# Side-chain replacements in a nanobody against a bacterial AsnC-type protein

The target was a bacterial HTH asnC-type domain-containing protein, or possibly one domain of it: MDIFDARLLNALQSRARATAEELSALVGLSPDACRKRVARLRASGLIEAEIAILDPARAGRGLMLIVEVTLQNERKRDLDRFKSAMQAAPEVMQCYYVTGNADFILMISARDMAEYEAFTRRHFFAEDNVLRFRTSAVMDRVKTGFAIPVEGD

The starting binder was this nanobody (VHH): EVQLVESGGGLVKPGGSLRLSCAASGRTSSIQEMAWFRQAPGKEREFVSAINLFGLTRYADSVKGRFTISRDNAKNSLYLQMNSLRAEDTAVYYCAASPWNPKRFLAGEFDYWGQGTLVTVSS

Here is the predicted structure of the unmutated complex.
Amino acid sequence: MDIFDARLLNALQSRARATAEELSALVGLSPDACRKRVARLRASGLIEAEIAILDPARAGRGLMLIVEVTLQNERKRDLDRFKSAMQAAPEVMQCYYVTGNADFILMISARDMAEYEAFTRRHFFAEDNVLRFRTSAVMDRVKTGFAIPVEGD
Amino acid sequence: EVQLVESGGGLVKPGGSLRLSCAASGRTSSIQEMAWFRQAPGKEREFVSAINLFGLTRYADSVKGRFTISRDNAKNSLYLQMNSLRAEDTAVYYCAASPWNPKRFLAGEFDYWGQGTLVTVSS
């Protein structure tokens, strides 16, 4: 990855809809060169997705929760079952299989605590393999996002 | 480092009532579940009631309908209203707290314990 690819990726992480002309001005390549490089970067899979990021409060789901979950059994079948359930649950924004005291860390959005409580009944209390969980309410979203700093070599 | 202190125990006649209190101090923001356990002489410590941070309550079958658990998060306090007391309710009652929401209410799931308060139901 060269410095121009790095500049393009850093620009696109802030302005995904930037035109080749706008990118040209930012990175110091011709518009055609920017277009070709971005196409290659998309085709390579380095640009994983291009998505809208919503304001949770304005979307009506301003209760944000970080949830640690411990499973009783960690056989592959048990892990896959939990992963599939979390992947399908719209309340779950992120789910990580982690090292440490918990097995999974979830980022969850909800309208209110009543909705979250119902989620825990469906996915934690109703599930035999969930041993315990711990809920932290997000008091302030100090820094959120997907940006990855990219350096050229 | 949560400290728990129970109060409100005493002697009461069958059919009477008592209200137990438990004051929590220290790192109370880490508490997810609070519970009451009891231990009668010569018996193992047994689950009585629990309440989580959402207010969801659980009761042992032997006390359901007679006991009411409540929690005041602003005061870091746990309460047990015990009505229609029976001789078999005689025990030392313990306040317990956990940094987790356990699915099974076993004593081993609770990290913090009070010293207990004695409840005696006798004519």

The site combined a helical face of the target (M113, Y116, E117, T120, R121, F124 and F125) with a strand running from L131 to T135. A loop bearing E127, D128 and V130 joined the two, and E68, T70, Q72 and A102 lay nearby. It thus offered a mixture of hydrophobic surface, charged side chains and backbone groups available for hydrogen bonding.

All structures and binding outcomes described here were computational predictions, and none was measured. Residues are numbered sequentially along each chain, without an antibody numbering scheme. Each trial made a replacement in the baseline, meaning the best design up to that point, and was judged against it.

## Trial 1: W100->E

Binder W100, in CDR3, lay against target E68, R132, F133 and R134. Replacing it with glutamate was predicted to impair binding, and the starting design remained the baseline.

The variant could not be placed reliably on the target, so its contacts were unknown. An acid might look attractive beside the target's arginines, but E68 was also close, and glutamate probably could not make up for the broad surface of the indole ring.

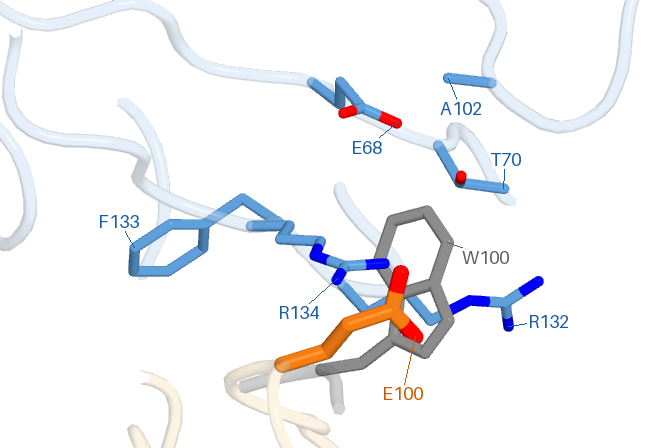
W100->E is shown with the old side chain in gray, the new one in orange, and target E68, R132, F133 and R134 among the residues in blue. Here and below, any dashes link polar atoms that lie close in one sampled model; the text goes by what most predictions agree on, which may be fewer bonds.

## Trial 2: K103->Y

Binder K103, in CDR3, hydrogen-bonded to the target backbone at F124, F125, E127 and V130, and touched F125, V130 and L131. With tyrosine in its place, computed binding went down sharply, and the replacement was dropped.

No dependable arrangement of the complex emerged. Lysine had reached the end of a target helix, where backbone carbonyls often lack partners. A rigid, bulky ring was probably unable to deliver a hydrogen-bond donor into that space as a slender chain could.

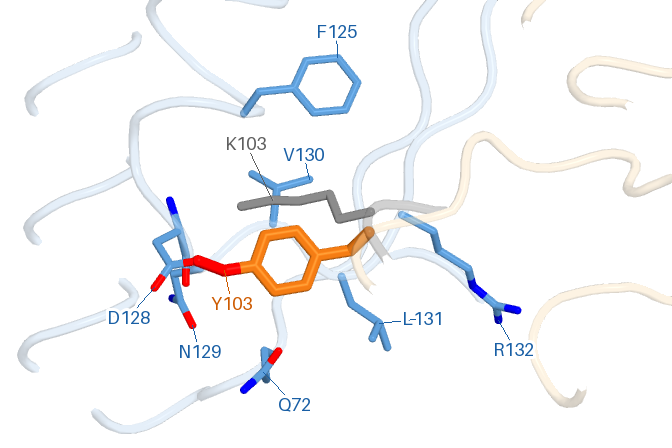
Binder K103->Y is shown near target Q72, F125, D128, V130 and L131.

## Trial 3: N101->D

In CDR3, binder N101 rested against target F133, and their backbones shared a hydrogen bond. The aspartate variant ranked far lower and was set aside.

Its position on the target was uncertain. Aspartate has almost the same shape as asparagine, which pointed to charge as the likely cause. A carboxylate is costly to pull out of water, and a neighbouring phenylalanine would offer little in return.

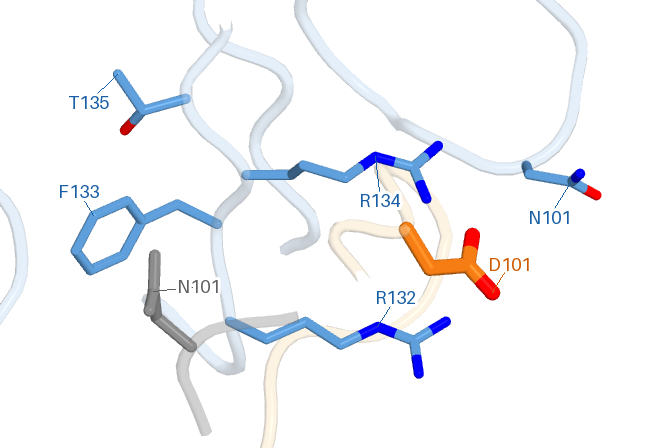
Binder N101->D, laid onto the baseline's pose, is shown with the target's own N101 and its R132, F133, R134 and T135.

## Trial 4: W100->Q

Glutamine replaced binder W100, whose ring spanned target E68 and the strand from R132 to R134. The modelled interface deteriorated, so tryptophan stayed.

Q100 touched only R132. Because a neutral amide also fell short, the glutamate result was unlikely to reflect charge alone. The simpler reading was that both residues covered too little of the strand.

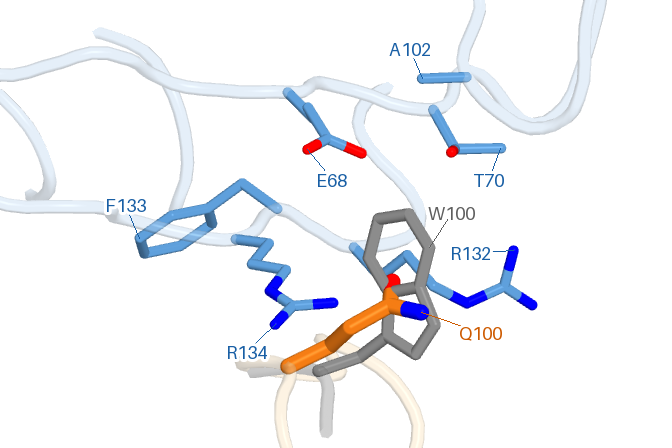
Binder W100->Q is shown beside target E68, R132, F133 and R134.

## Trial 5: N101->H

Binder N101, which met target F133 through both packing and a backbone hydrogen bond, became histidine. Computed binding was essentially unchanged, and the baseline was retained.

H101 made the same contacts as asparagine. A bond between backbones does not call for a particular side chain, which may explain why a larger, mostly neutral residue was tolerated without adding anything.

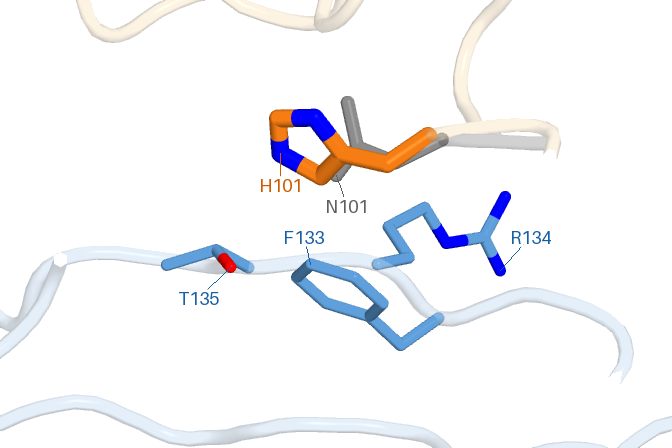
Binder N101->H is shown alongside target F133, R134 and T135.

## Trial 6: F54->W

Binder F54, in CDR2, sat against M113, Y116 and E117 on the target helix. The design with tryptophan here ranked about level with the baseline and was not carried forward.

W54 kept those contacts and extended to target F133 and T135. Elsewhere, binder L56 reached target E117, and binder K103 formed a salt bridge with target D128. The site apparently had room for a larger aromatic ring, but the contacts did not explain why the additions brought no gain.

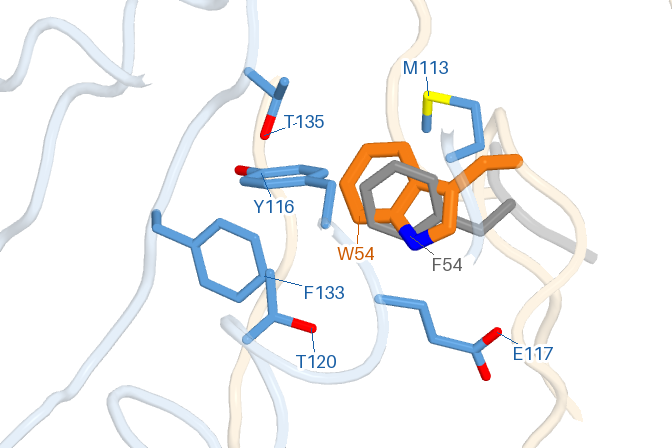
Binder F54->W is shown among target M113, Y116, E117, F133 and T135.

## Trial 7: F54->V

Valine took the place of binder F54, the ring touching target M113, Y116 and E117. This was predicted to destabilize the complex, and phenylalanine was kept.

The prediction gave no trustworthy binding geometry. Valine is hydrophobic but short and branched close to the backbone, so it probably could not reach across the helical surface that the ring had covered.

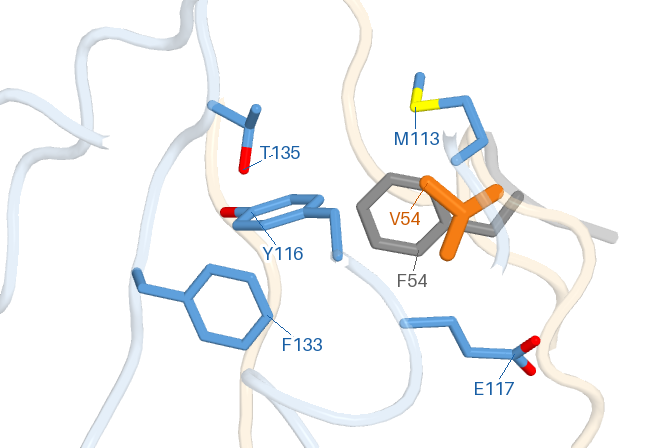
Binder F54->V is shown facing target M113, Y116, E117, F133 and T135.

## Trial 8: F54->R

Binder F54, next to target M113, Y116 and E117, was changed to arginine. The modelled interface deteriorated severely, leaving the baseline as it was.

New contacts could not be assigned with confidence. Arginine could in principle pair with E117, but much of the surrounding patch was nonpolar, and burying a charge there probably cost more than any pairing returned.

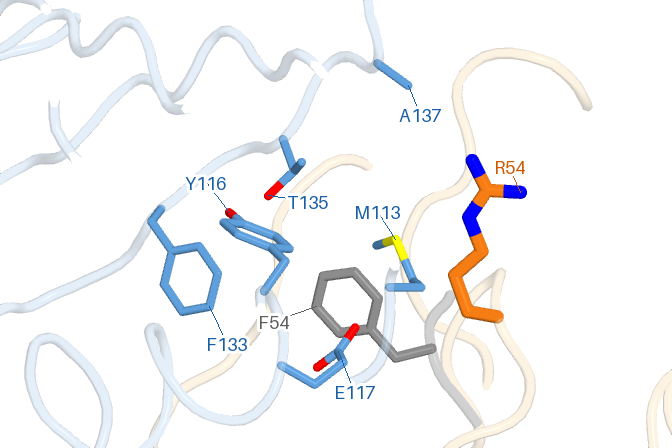
Binder F54->R is shown with target M113, Y116, E117, F133, T135 and A137.

## Trial 9: W100->L

Leucine was tried in place of binder W100, which covered target E68, R132, F133 and R134. Computed binding went down, and the replacement was discarded.

The nanobody had no well-defined placement. Taken with glutamate and glutamine, this suggested that hydrophobicity alone was insufficient. A wide, flat aromatic ring can lie along arginine side chains in a way that none of these replacements could match.

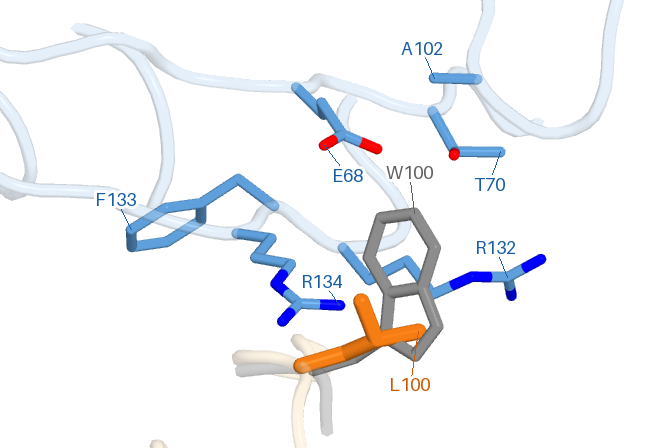
Binder W100->L is shown against target E68, R132, F133 and R134.

## Trial 10: Q32->Y

Binder Q32, in CDR1, touched target R134 and hydrogen-bonded to the backbone of T135. Tyrosine here was predicted to impair binding greatly, so the starting design was still the baseline.

The modelled complex was too uncertain to read for contacts. Tyrosine's hydroxyl sits at the end of a stiff ring, so it may have missed the backbone bond while the ring crowded the strand. A single replacement could not separate these possibilities.

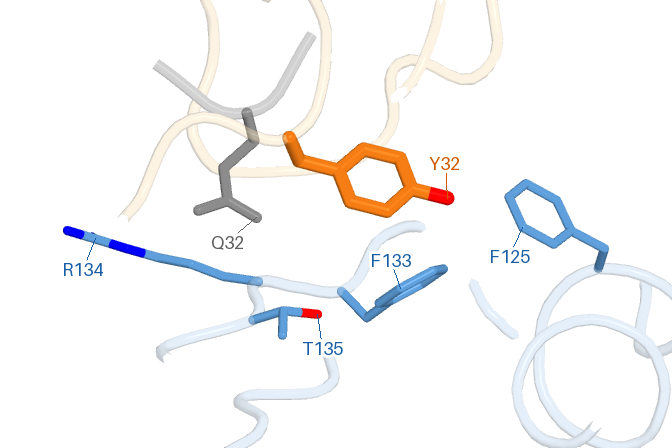
Binder Q32->Y is shown near target F125, F133, R134 and T135.

## Trial 11: K103->Q

Glutamine replaced binder K103, which bonded to the target backbone at F124, F125, E127 and V130 and lay against F125, V130 and L131. The variant ranked higher and became the baseline.

Q103 kept the hydrogen bonds to F124, E127 and V130 and the contact with L131. It lost the bond to F125, but its own backbone now paired with that of L131. Like lysine and unlike tyrosine, glutamine is a slim, flexible donor. Its shorter, neutral side chain may have let the backbones approach while avoiding the cost of burying a charge.

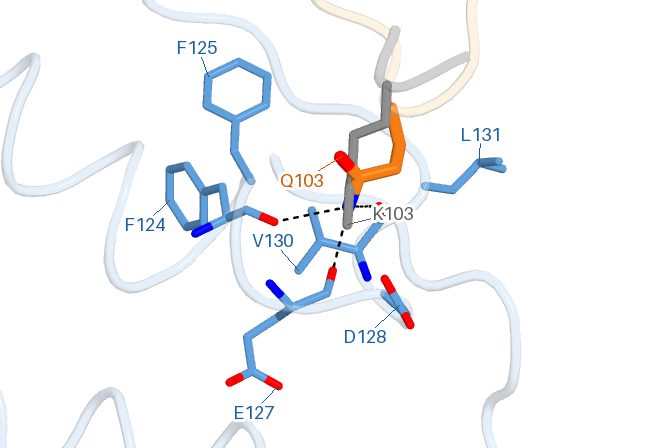
Binder K103->Q is shown with target F124, F125, E127, V130 and L131.

## Trial 12: L56->R

Binder L56, in CDR2, touched target F125. When it became arginine in the design carrying Q103, computed binding went up, and this variant took over as the baseline.

R56 lay against target R121, bringing like charges together, while binder F54 gained a contact with target T120. Arginines can stack despite their charge, and CDR2 may have settled more closely on the helix. Still, the contacts did not fully explain the result.

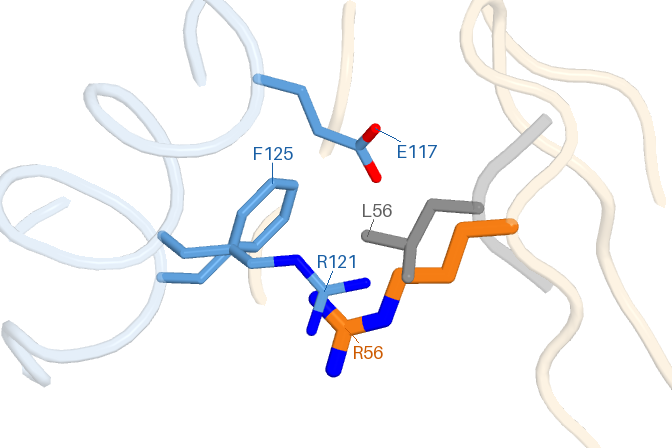
Binder L56->R is shown beside target E117, R121 and F125.

## Trial 13: E109->R

Binder E109, in CDR3, formed a salt bridge with target R132. Arginine at this position was predicted to destabilize the complex markedly, and glutamate was retained.

No reliable docked structure was obtained. The charge reversal presumably turned an attraction into a repulsion. Unlike the arginine at position 56, this one also displaced an existing ion pair.

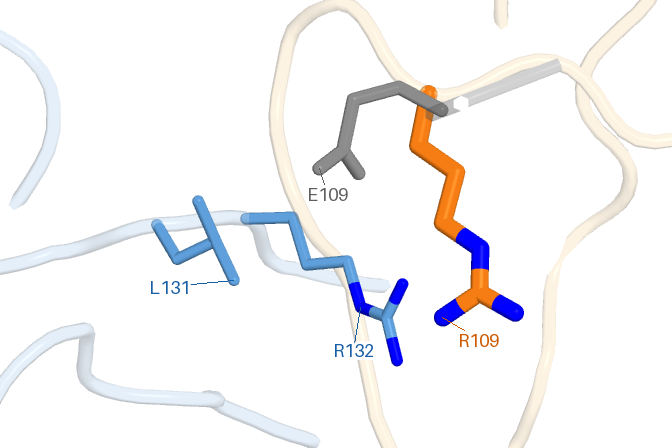
Binder E109->R, laid onto the baseline's pose, is shown with target L131 and R132.

## Trial 14: N101->V

In the baseline, binder N101 touched target F133 and hydrogen-bonded to its backbone through both main chain and side chain. With valine, the modelled interface improved, and V101 joined R56 and Q103 in the baseline.

V101 gave up the side-chain bond, preserved the backbone pairing and nestled against target F125 and F133. Binder F54 also reached F133. A compact nonpolar group probably suited these aromatic neighbours, consistent with histidine making no difference and charged aspartate faring much worse.

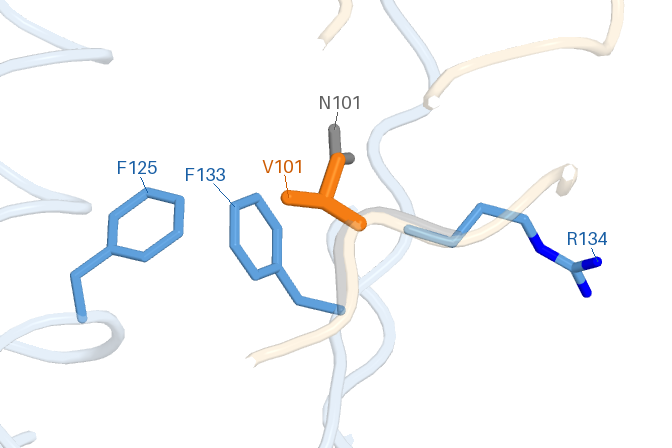
Binder N101->V is shown next to target F125, F133 and R134.

## Trial 15: F54->H

Binder F54, by now in contact with target M113, Y116, E117, T120 and F133, was replaced with histidine. Computed binding went down steeply, and the baseline stood.

H54 touched only M113. Binder R56 picked up a contact with target F125, but the salt bridge between binder E109 and target R132 disappeared. Histidine is aromatic, yet it was probably too small and polar for a patch that had accommodated phenylalanine and tryptophan.

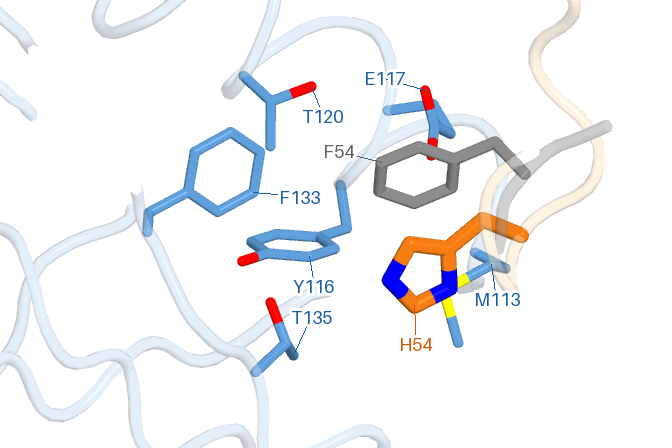
Binder F54->H is shown among target M113, Y116, E117, T120 and F133.

## The final design and the target's preferences

The best design came from trial 14. It carried L56->R + N101->V + K103->Q, ranked far higher than the start and had a confidently predicted interface.

Its sequence was: EVQLVESGGGLVKPGGSLRLSCAASGRTSSIQEMAWFRQAPGKEREFVSAINLFGRTRYADSVKGRFTISRDNAKNSLYLQMNSLRAEDTAVYYCAASPWVPQRFLAGEFDYWGQGTLVTVSS

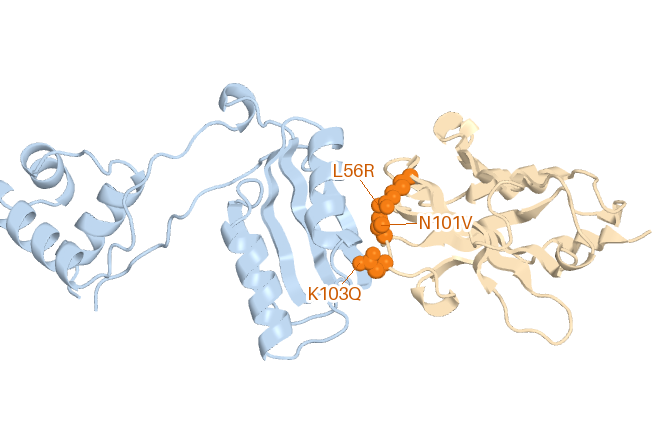
The whole final complex is shown with the target in pale blue, the binder in pale orange and the side chains that differ from the start as orange spheres.

Along the target strand, the predictions favored backbone pairing supported by well-fitted side chains. Binder position 101 did best with a compact hydrophobic valine against target F125 and F133. Position 103 did best with glutamine, a slim, neutral donor to the backbone at the helix end and adjoining loop. Tryptophan was preferred at binder position 100, spanning target E68 and R132 to R134, and glutamine at position 32, bonding to the backbone of target T135.

On the target helix, the predictions favored a large, nonpolar aromatic at binder position 54, either phenylalanine or tryptophan, and arginine over leucine at 56. They also favored keeping the acid at binder position 109 opposite target R132. Binder R104 hydrogen-bonded to target Q72 in the final model, although its contribution was never tested.

The binder replacements to avoid, according to the predictions, were smaller side chains at 100, small, polar or charged ones at 54, tyrosine at 32 or 103, a negative charge at 101 and a positive charge at 109.